# Minibinder variants against a monooxygenase

Target monooxygenase sequence: MHIQVINFGINVSQKDFVAEAEGVAPVFATMPGLIGKYWLGDEENGIYGGVYIWENKEACEAYKSGEVFSAVMTGMGFVDPTSKDFGVIESLTAMTT

Starting minibinder sequence: SRNLNPAQRKRRKRIFKKAKKTVDKALKKNAKKKKGKLSKKEDKQLKKEIKEFAKLVRQLEALGESQFVVIFRVAARELIADQ

Here is the predicted structure of the unmutated complex.
């Protein structure tokens, strides 16, 4: 299991972001090795993003080498995008799951 | 962001909604195909849906690039490659 956290600001309303994001969400559901994506929003502070749950690091790296990730990180309408990804500390995680 | 007039924004919204519906259908059929469960009739429908989706993506690209249009373009390429 490998976890990726992406954050960014938006230049549109939350309503408009969600409406278009709903259109593309099924595409994310088909990405190789993606177990799930939690779409994040904090309207008060204007911070959005996703928590991506990957089967393994290789699936995350394949996504990070692709055009979708490149578009997010090169400012295709997103403000100050960041991406950080982590392996899971399994022994600790087992104690809290 | 895009500098579209109100008529262009309405047209873009309509095209995007059609693209969403079309790609959802194509993705479901393509998943069945990968499992070996897609009939010949369904496969013919899938190919028509991929062609329609690719056309809708080109129309969205002509109205302006966005992250969501890029995601659709990638999906169209992947669907085409899977055939």
């Amino acid at each position: 299991m490998h976890i990726q956290v992406i954050n960014f600001g938006i230049n549109v309303s939350q309503k408009d972001f969600v409406a278009e994001a709903e259109g593309v969400a099924p595409v994310f559901a088909t990405m190789p090795g993606l177990i799930g994506k939690y779409w994040l929003g904090d309207e008060e502070n204007g911070i959005y993003g996703g928590v991506y749950i990957w089967e393994n690091k290789e699936a995350c790296e394949a996504y990070k080498s692709g055009e979708v990730f490149s578009a997010v990180m090169t400012g295709m309408g997103f403000v100050d995008p960041t991406s950080k990804d982590f392996g899971v500390i399994e022994s600790l995680t087992a104690m809290t799951t | 962001s895009r500098n579209l007039n109100p008529a262009q924004r309405k047209r873009r919204k309509r095209i995007f909604k059609k693209a969403k519906k079309t790609v959802d259908k194509a993705l479901k059929k393509n998943a069945k195909k990968k499992k070996g469960k897609l009939s010949k009739k369904e496969d013919k429908q899938l190919k028509k849906e991929i062609k329609e989706f690719a056309k809708l993506v080109r129309q969205l690209e002509a109205l302006g690039e966005s992250q969501f249009v890029v995601i659709f373009r990638v999906a169209a390429r992947e669907l085409i490659a899977d055939q």

All structures and binding effects described here are predicted by computation, not measured in a laboratory.

(1) Gln67Pro changes a residue at the start of binder helix 3 that rests against target Phe78. The variant outperforms the starting design in silico and becomes the best design so far. Pro67 touches both Met76 and Phe78 of the target, while binder Lys13 gains a salt bridge to target Asp16. A compact, nonpolar ring probably suits this hydrophobic patch, and proline is generally well tolerated in a helix's first turn.

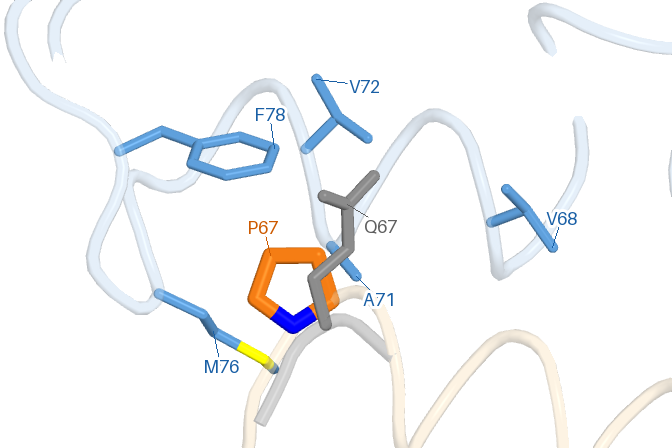
Gln67Pro, with the old side chain in gray, the new one in orange, and target Val68, Ala71, Val72, Met76 and Phe78 in blue. Each close-up shows one of several predicted models, with close polar atoms joined by dashes; some don't hold up in repeat predictions, and the text doesn't count them.

(2) Phe68Arg replaces a helix 3 ring that lies against target Phe17, Glu20, Ala21, Val24 and Phe78. The variant ranks far worse, and Phe68 stays. No reliable bound arrangement is predicted, plausibly because a largely hydrophobic site cannot accommodate a buried charge.

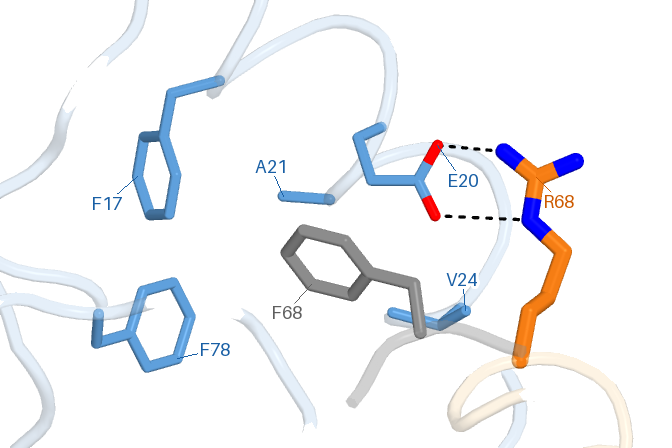
Phe68Arg beside target Phe17, Glu20, Ala21, Val24 and Phe78.

(3) Ile71Met alters a helix 3 side chain in contact with target Val24, Val27, Phe28 and Val68. The mutation is expected to reduce affinity and is dropped. Met71 loses Val27 but keeps the other partners, suggesting that a longer, flexible chain fits less neatly between these target helices.

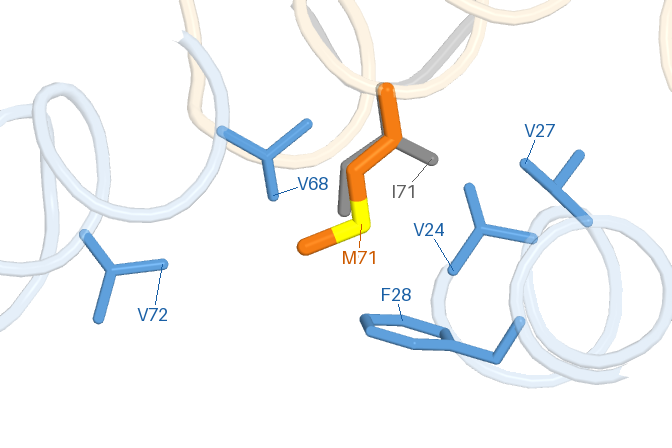
Ile71Met among target Val24, Val27, Phe28, Val68 and Val72.

(4) In Arg73His, the original helix 3 residue forms a salt bridge with target Glu67. The predicted effect is negative, so Arg73 remains. His73 makes no lasting contact with the target; being shorter and mostly uncharged, it is probably a poor partner for the carboxylate.

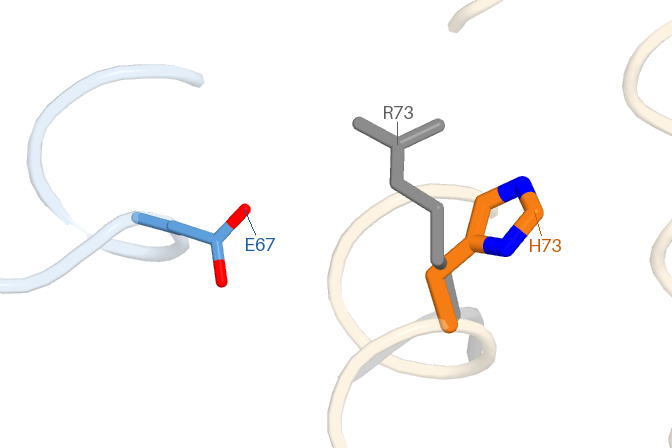
Arg73His shown with target Glu67.

(5) Ile71Thr revisits the binder isoleucine that meets target Val24, Val27, Phe28 and Val68. It is expected to enhance affinity and joins Pro67 in the best design so far. Thr71 retains Val24 and Val27, while binder Pro67 now reaches target Val72 and binder Phe68 reaches target Trp39. A smaller branched side chain may let these neighbors settle more closely.

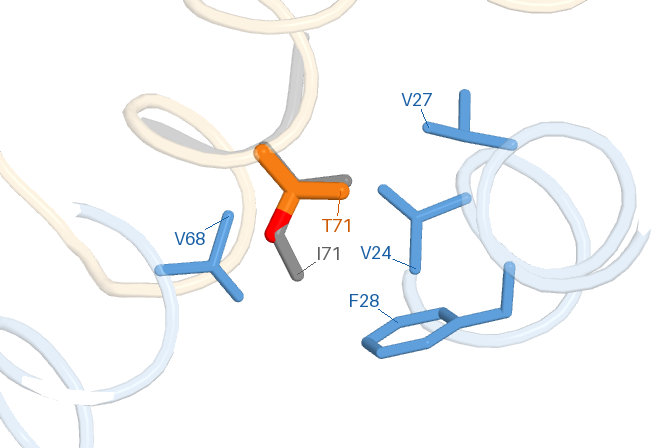
Ile71Thr among target Val24, Val27, Phe28 and Val68.

(6) Lys20Gly removes a helix 1 side chain that lies along target Glu22 and Gly23 and pairs with the charge of Glu22. The variant underperforms by a wide margin in silico and is set aside. Its placement on the target is uncertain. Losing the salt bridge and loosening the helix with glycine may both matter in this sequence context.

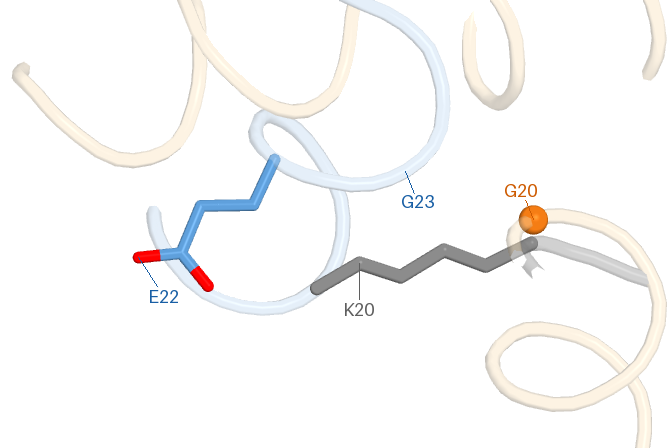
Lys20Gly, overlaid on the earlier design's pose, near target Glu22 and Gly23.

(7) Arg12Asn+Glu65Val changes a helix 1 arginine salt-bridged to target Glu20 and a loop glutamate that grazes target Met76. The pair ranks worse and is not kept. Asn12 and Val65 only brush those respective partners. Binder Ser66 gains a hydrogen bond to target Glu20, but binder Pro67 loses target Ala71, Val72 and Met76. The lost charge pair and packing could explain the decline, though neither mutation can be singled out.

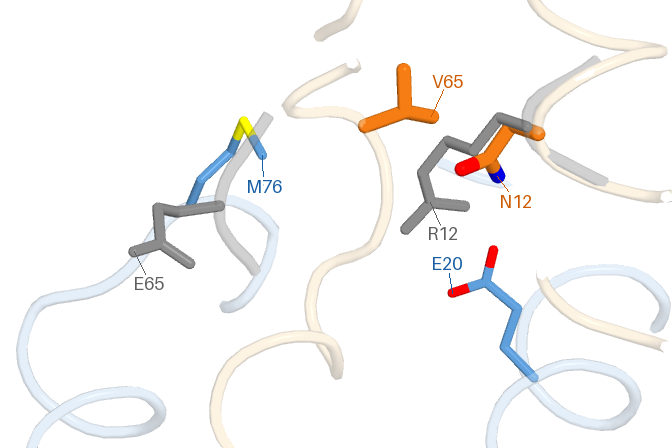
Arg12Asn+Glu65Val with target Glu20 and Met76.

(8) Lys41Glu reverses a charge on binder helix 2, at a position with no persistent target contact. The ranking is essentially unchanged, and Lys41 is retained. Glu41 also stays clear of the target, which probably explains why its charge matters little.

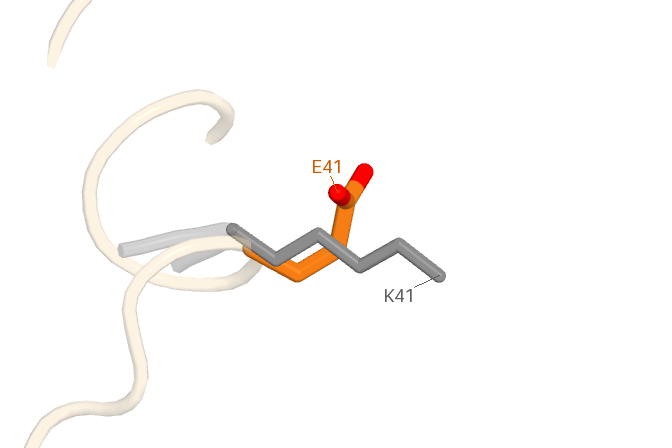
Lys41Glu, with no target residue near enough to be drawn.

(9) Pro67Leu+Val70Tyr alters two helix 3 residues: the proline touches target Ala71, Val72, Met76 and Phe78, and the valine touches target Glu67 and Ala71. The predicted effect is strongly negative, and both are dropped. Leu67 shifts to target Phe17, Gly77 and Phe78, Tyr70 adds Met76, and binder Lys20 loses its salt bridge. The extra bulk may unseat the helix, but the share due to each mutation is unknown.

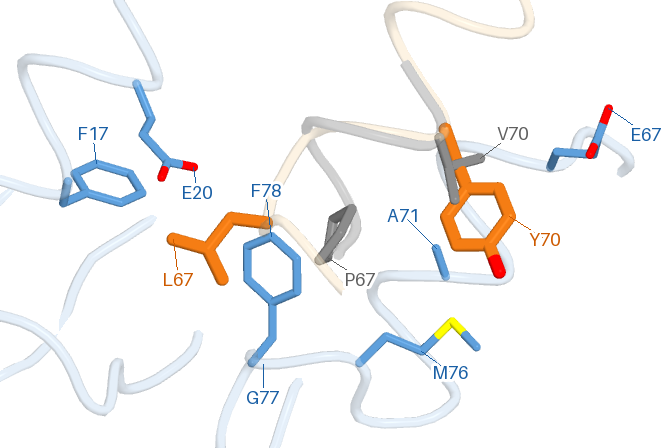
Pro67Leu+Val70Tyr with target Phe17, Glu20, Glu67, Ala71, Met76, Gly77 and Phe78.

(10) Glu65Asp shortens the binder loop residue that skims target Met76. Affinity is expected to stay about the same, and the mutation is not adopted. Asp65 sits more closely against Met76, and binder Val70 picks up target Val68, but these added contacts bring no evident benefit.

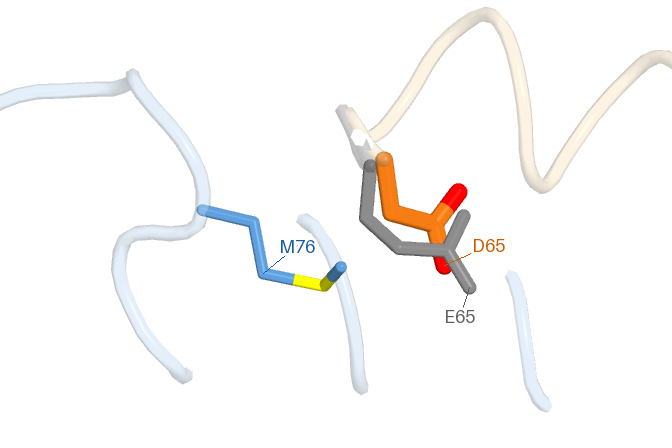
Glu65Asp next to target Met76.

(11) Arg12Tyr+Lys20Gly replaces two basic residues of helix 1, the arginine bridged to target Glu20 and the lysine bridged to target Glu22 and touching Gly23. The combination outperforms the best design so far in silico and takes its place. Tyr12 lies against target Glu20, and Gly20 only grazes Gly23. Binder Phe16, Val23 and Asp24 gain contacts with target Val24, Val27 and Pro26, respectively. Since Lys20Gly alone ranks far worse in the same background, Tyr12 makes the difference when Gly20 is present. Perhaps the ring steadies a closer approach of helix 1 for which glycine leaves room; Arg12Tyr alone is untested.

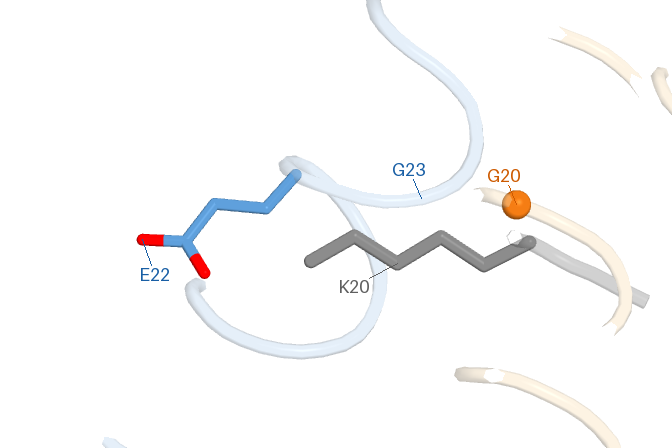
The Lys20Gly mutation of this pair, near target Glu22 and Gly23.

(12) Arg2Ser+Val70Lys changes a loop arginine that touches target Asn11 and the helix 3 valine that now meets target Glu67, Ala71 and Met76. The predicted effect is neutral, and neither is carried forward. Ser2 leaves the target, while Lys70 gives up Met76 and adds a salt bridge to Glu67. The gains and losses may cancel, or each may be small.

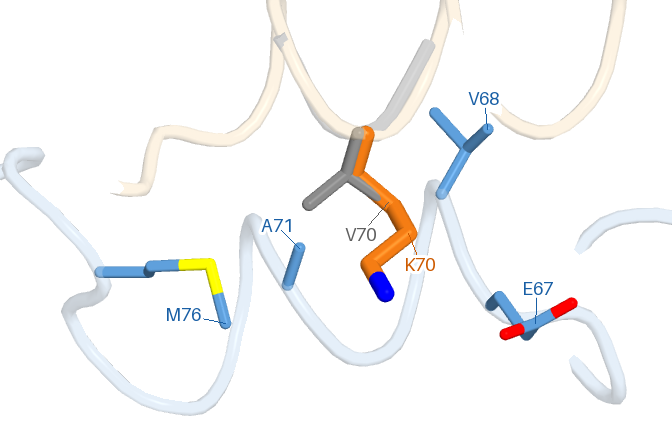
The Val70Lys mutation with target Glu67, Val68, Ala71 and Met76.

(13) Arg2Pro+Arg77Ser replaces the same loop arginine beside target Asn11, along with a helix 3 arginine salt-bridged to target Glu67. This variant ranks about level with the best design so far, which stands. Neither new residue holds a target contact, and binder Tyr12 loses target Glu20. Both arginines therefore appear dispensable.

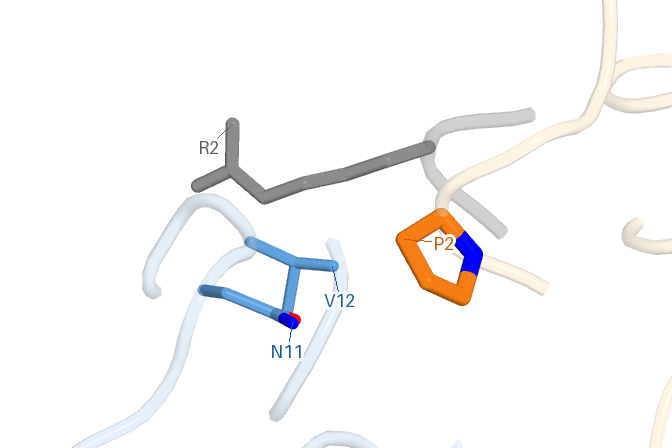
The Arg2Pro mutation near target Asn11 and Val12.

(14) Phe16Asp substitutes an acid for the helix 1 ring that covers target Glu20 and Val24. It underperforms in silico and is discarded. Asp16 makes only glancing contact with target Ala19, Glu20 and Gly23, and binder Pro67 and Phe72 each lose some packing. The likely costs are lost nonpolar surface and a negative charge near target Glu20.

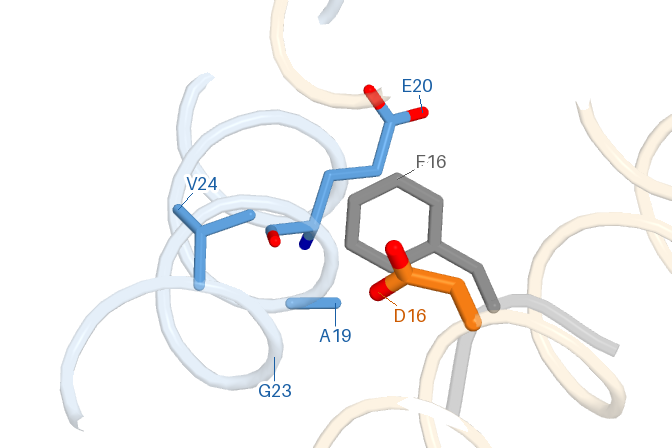
Phe16Asp facing target Ala19, Glu20, Gly23 and Val24.

(15) Arg77Pro again changes the helix 3 arginine paired with target Glu67. Reduced affinity is expected, and Arg77 stays. Pro77 has no stable target contact, and binder Pro67, Thr71 and Phe72 lose target Met76, Val68 and Val27, respectively. Because serine is tolerated here in variant 13, distortion of the helix is a likelier cause than the missing salt bridge.

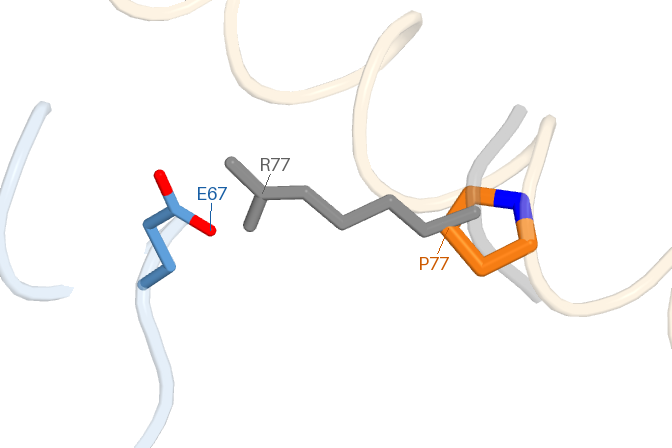
Arg77Pro shown with target Glu67.

(16) Ser66Phe+Phe68Glu alters a loop serine that brushes target Met76 and the helix 3 ring surrounded by target Phe17, Glu20, Ala21, Val24, Trp39 and Phe78. The variant ranks far worse and is rejected. Phe66 finds no steady partner, and Glu68 touches only target Glu20, bringing like charges together. In light of variant 2, losing Phe68 is the probable main cause, although this pair does not isolate it.

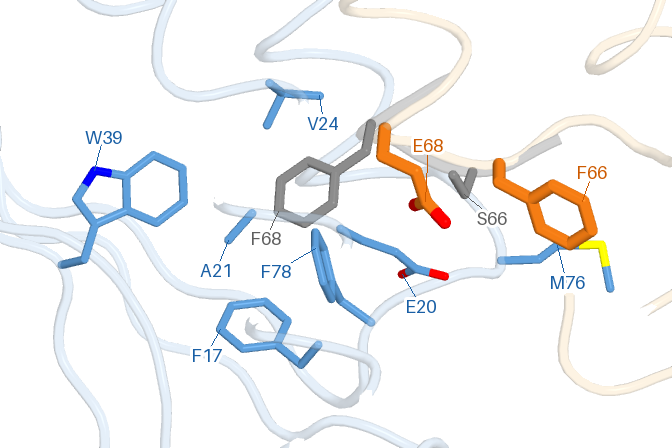
Ser66Phe+Phe68Glu with target Phe17, Glu20, Ala21, Val24, Trp39, Met76 and Phe78.

(17) Thr71Val swaps a hydroxyl for a methyl group on a binder residue that, in the best design so far, contacts target Val24, Val27, Phe28 and Val68. No appreciable change in affinity is predicted, so Thr71 remains. Val71 keeps the same partners, suggesting that a small, branched shape matters more here than the hydroxyl.

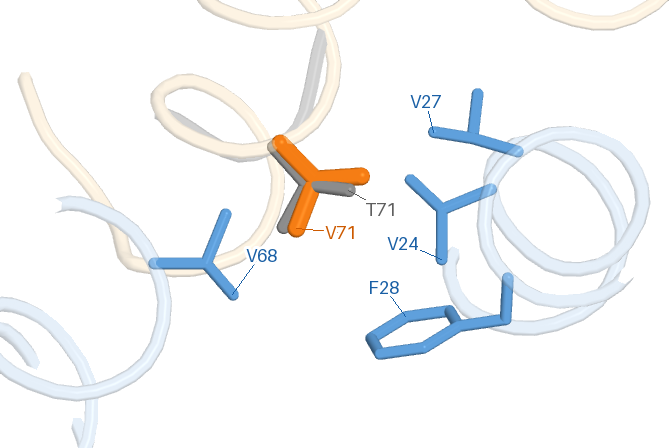
Thr71Val among target Val24, Val27, Phe28 and Val68.

(18) Phe16Pro replaces the helix 1 ring lying on target Glu20 and Val24. Its predicted effect is negative, and Phe16 is kept. Pro16 retains only Glu20. Binder Tyr12 and Ser66 gain hydrogen bonds to that residue, but binder Lys13 loses its salt bridge to target Asp16. Proline probably both reduces packing and disturbs the helix.

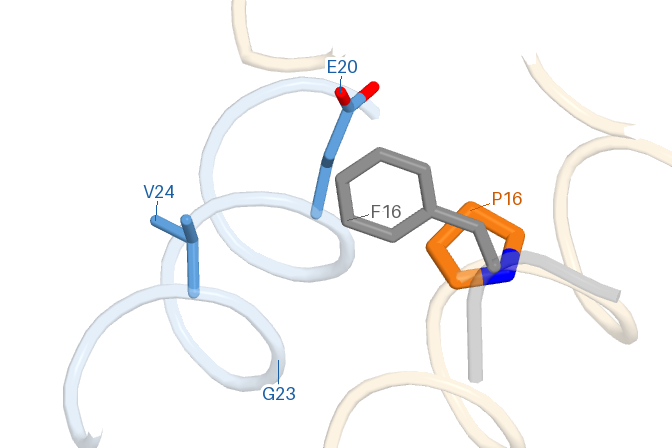
Phe16Pro facing target Glu20, Gly23 and Val24.

The best design overall is variant 11, which carries Arg12Tyr+Lys20Gly+Gln67Pro+Ile71Thr. It ranks far better than the starting design, and its interface is predicted with confidence.

Final minibinder sequence: SRNLNPAQRKRYKRIFKKAGKTVDKALKKNAKKKKGKLSKKEDKQLKKEIKEFAKLVRQLEALGESPFVVTFRVAARELIADQ

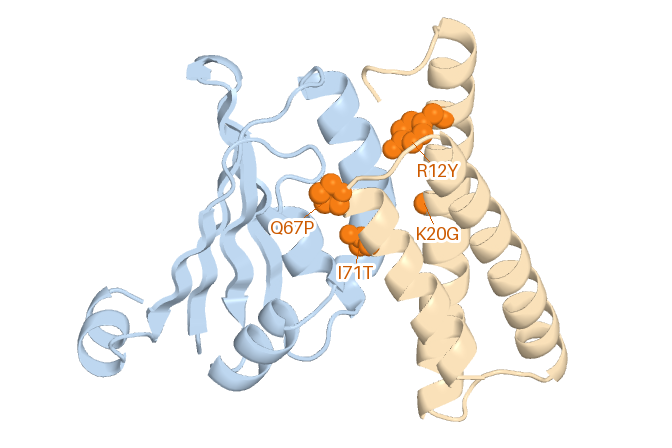
The final complex, with the target in pale blue, the binder in pale orange and the side chains that differ from the start as orange spheres.

The predictions favor a binder whose helix 3 fits closely onto the target's hydrophobic surface. They call for an aromatic ring at binder position 68, against target Phe17, Val24, Trp39 and Phe78, and a compact proline at position 67, against target Ala71, Val72, Met76 and Phe78. Position 71, facing target Val24 and Val27, does best with a small branched residue, threonine or valine. Binder Val70, Phe72, Val74 and Ala75 complete this face, and arginine is preferred to histidine at position 73.

On helix 1, the predictions favor Phe16 against target Glu20 and Val24, and Gly20 only in combination with Tyr12. Binder Val23, Asp24 and Leu27 cover the area around target Pro26 and Val27, while binder Arg9 and Lys13 pair with target Asp16, though none of these is varied. Binder positions 2, 41, 65, 70 and 77 tolerate some substitutions. The predictions disfavor a charge in place of Phe16 or Phe68, methionine at 71, added bulk at 67 and 70 together, and proline within the helices at 16 or 77.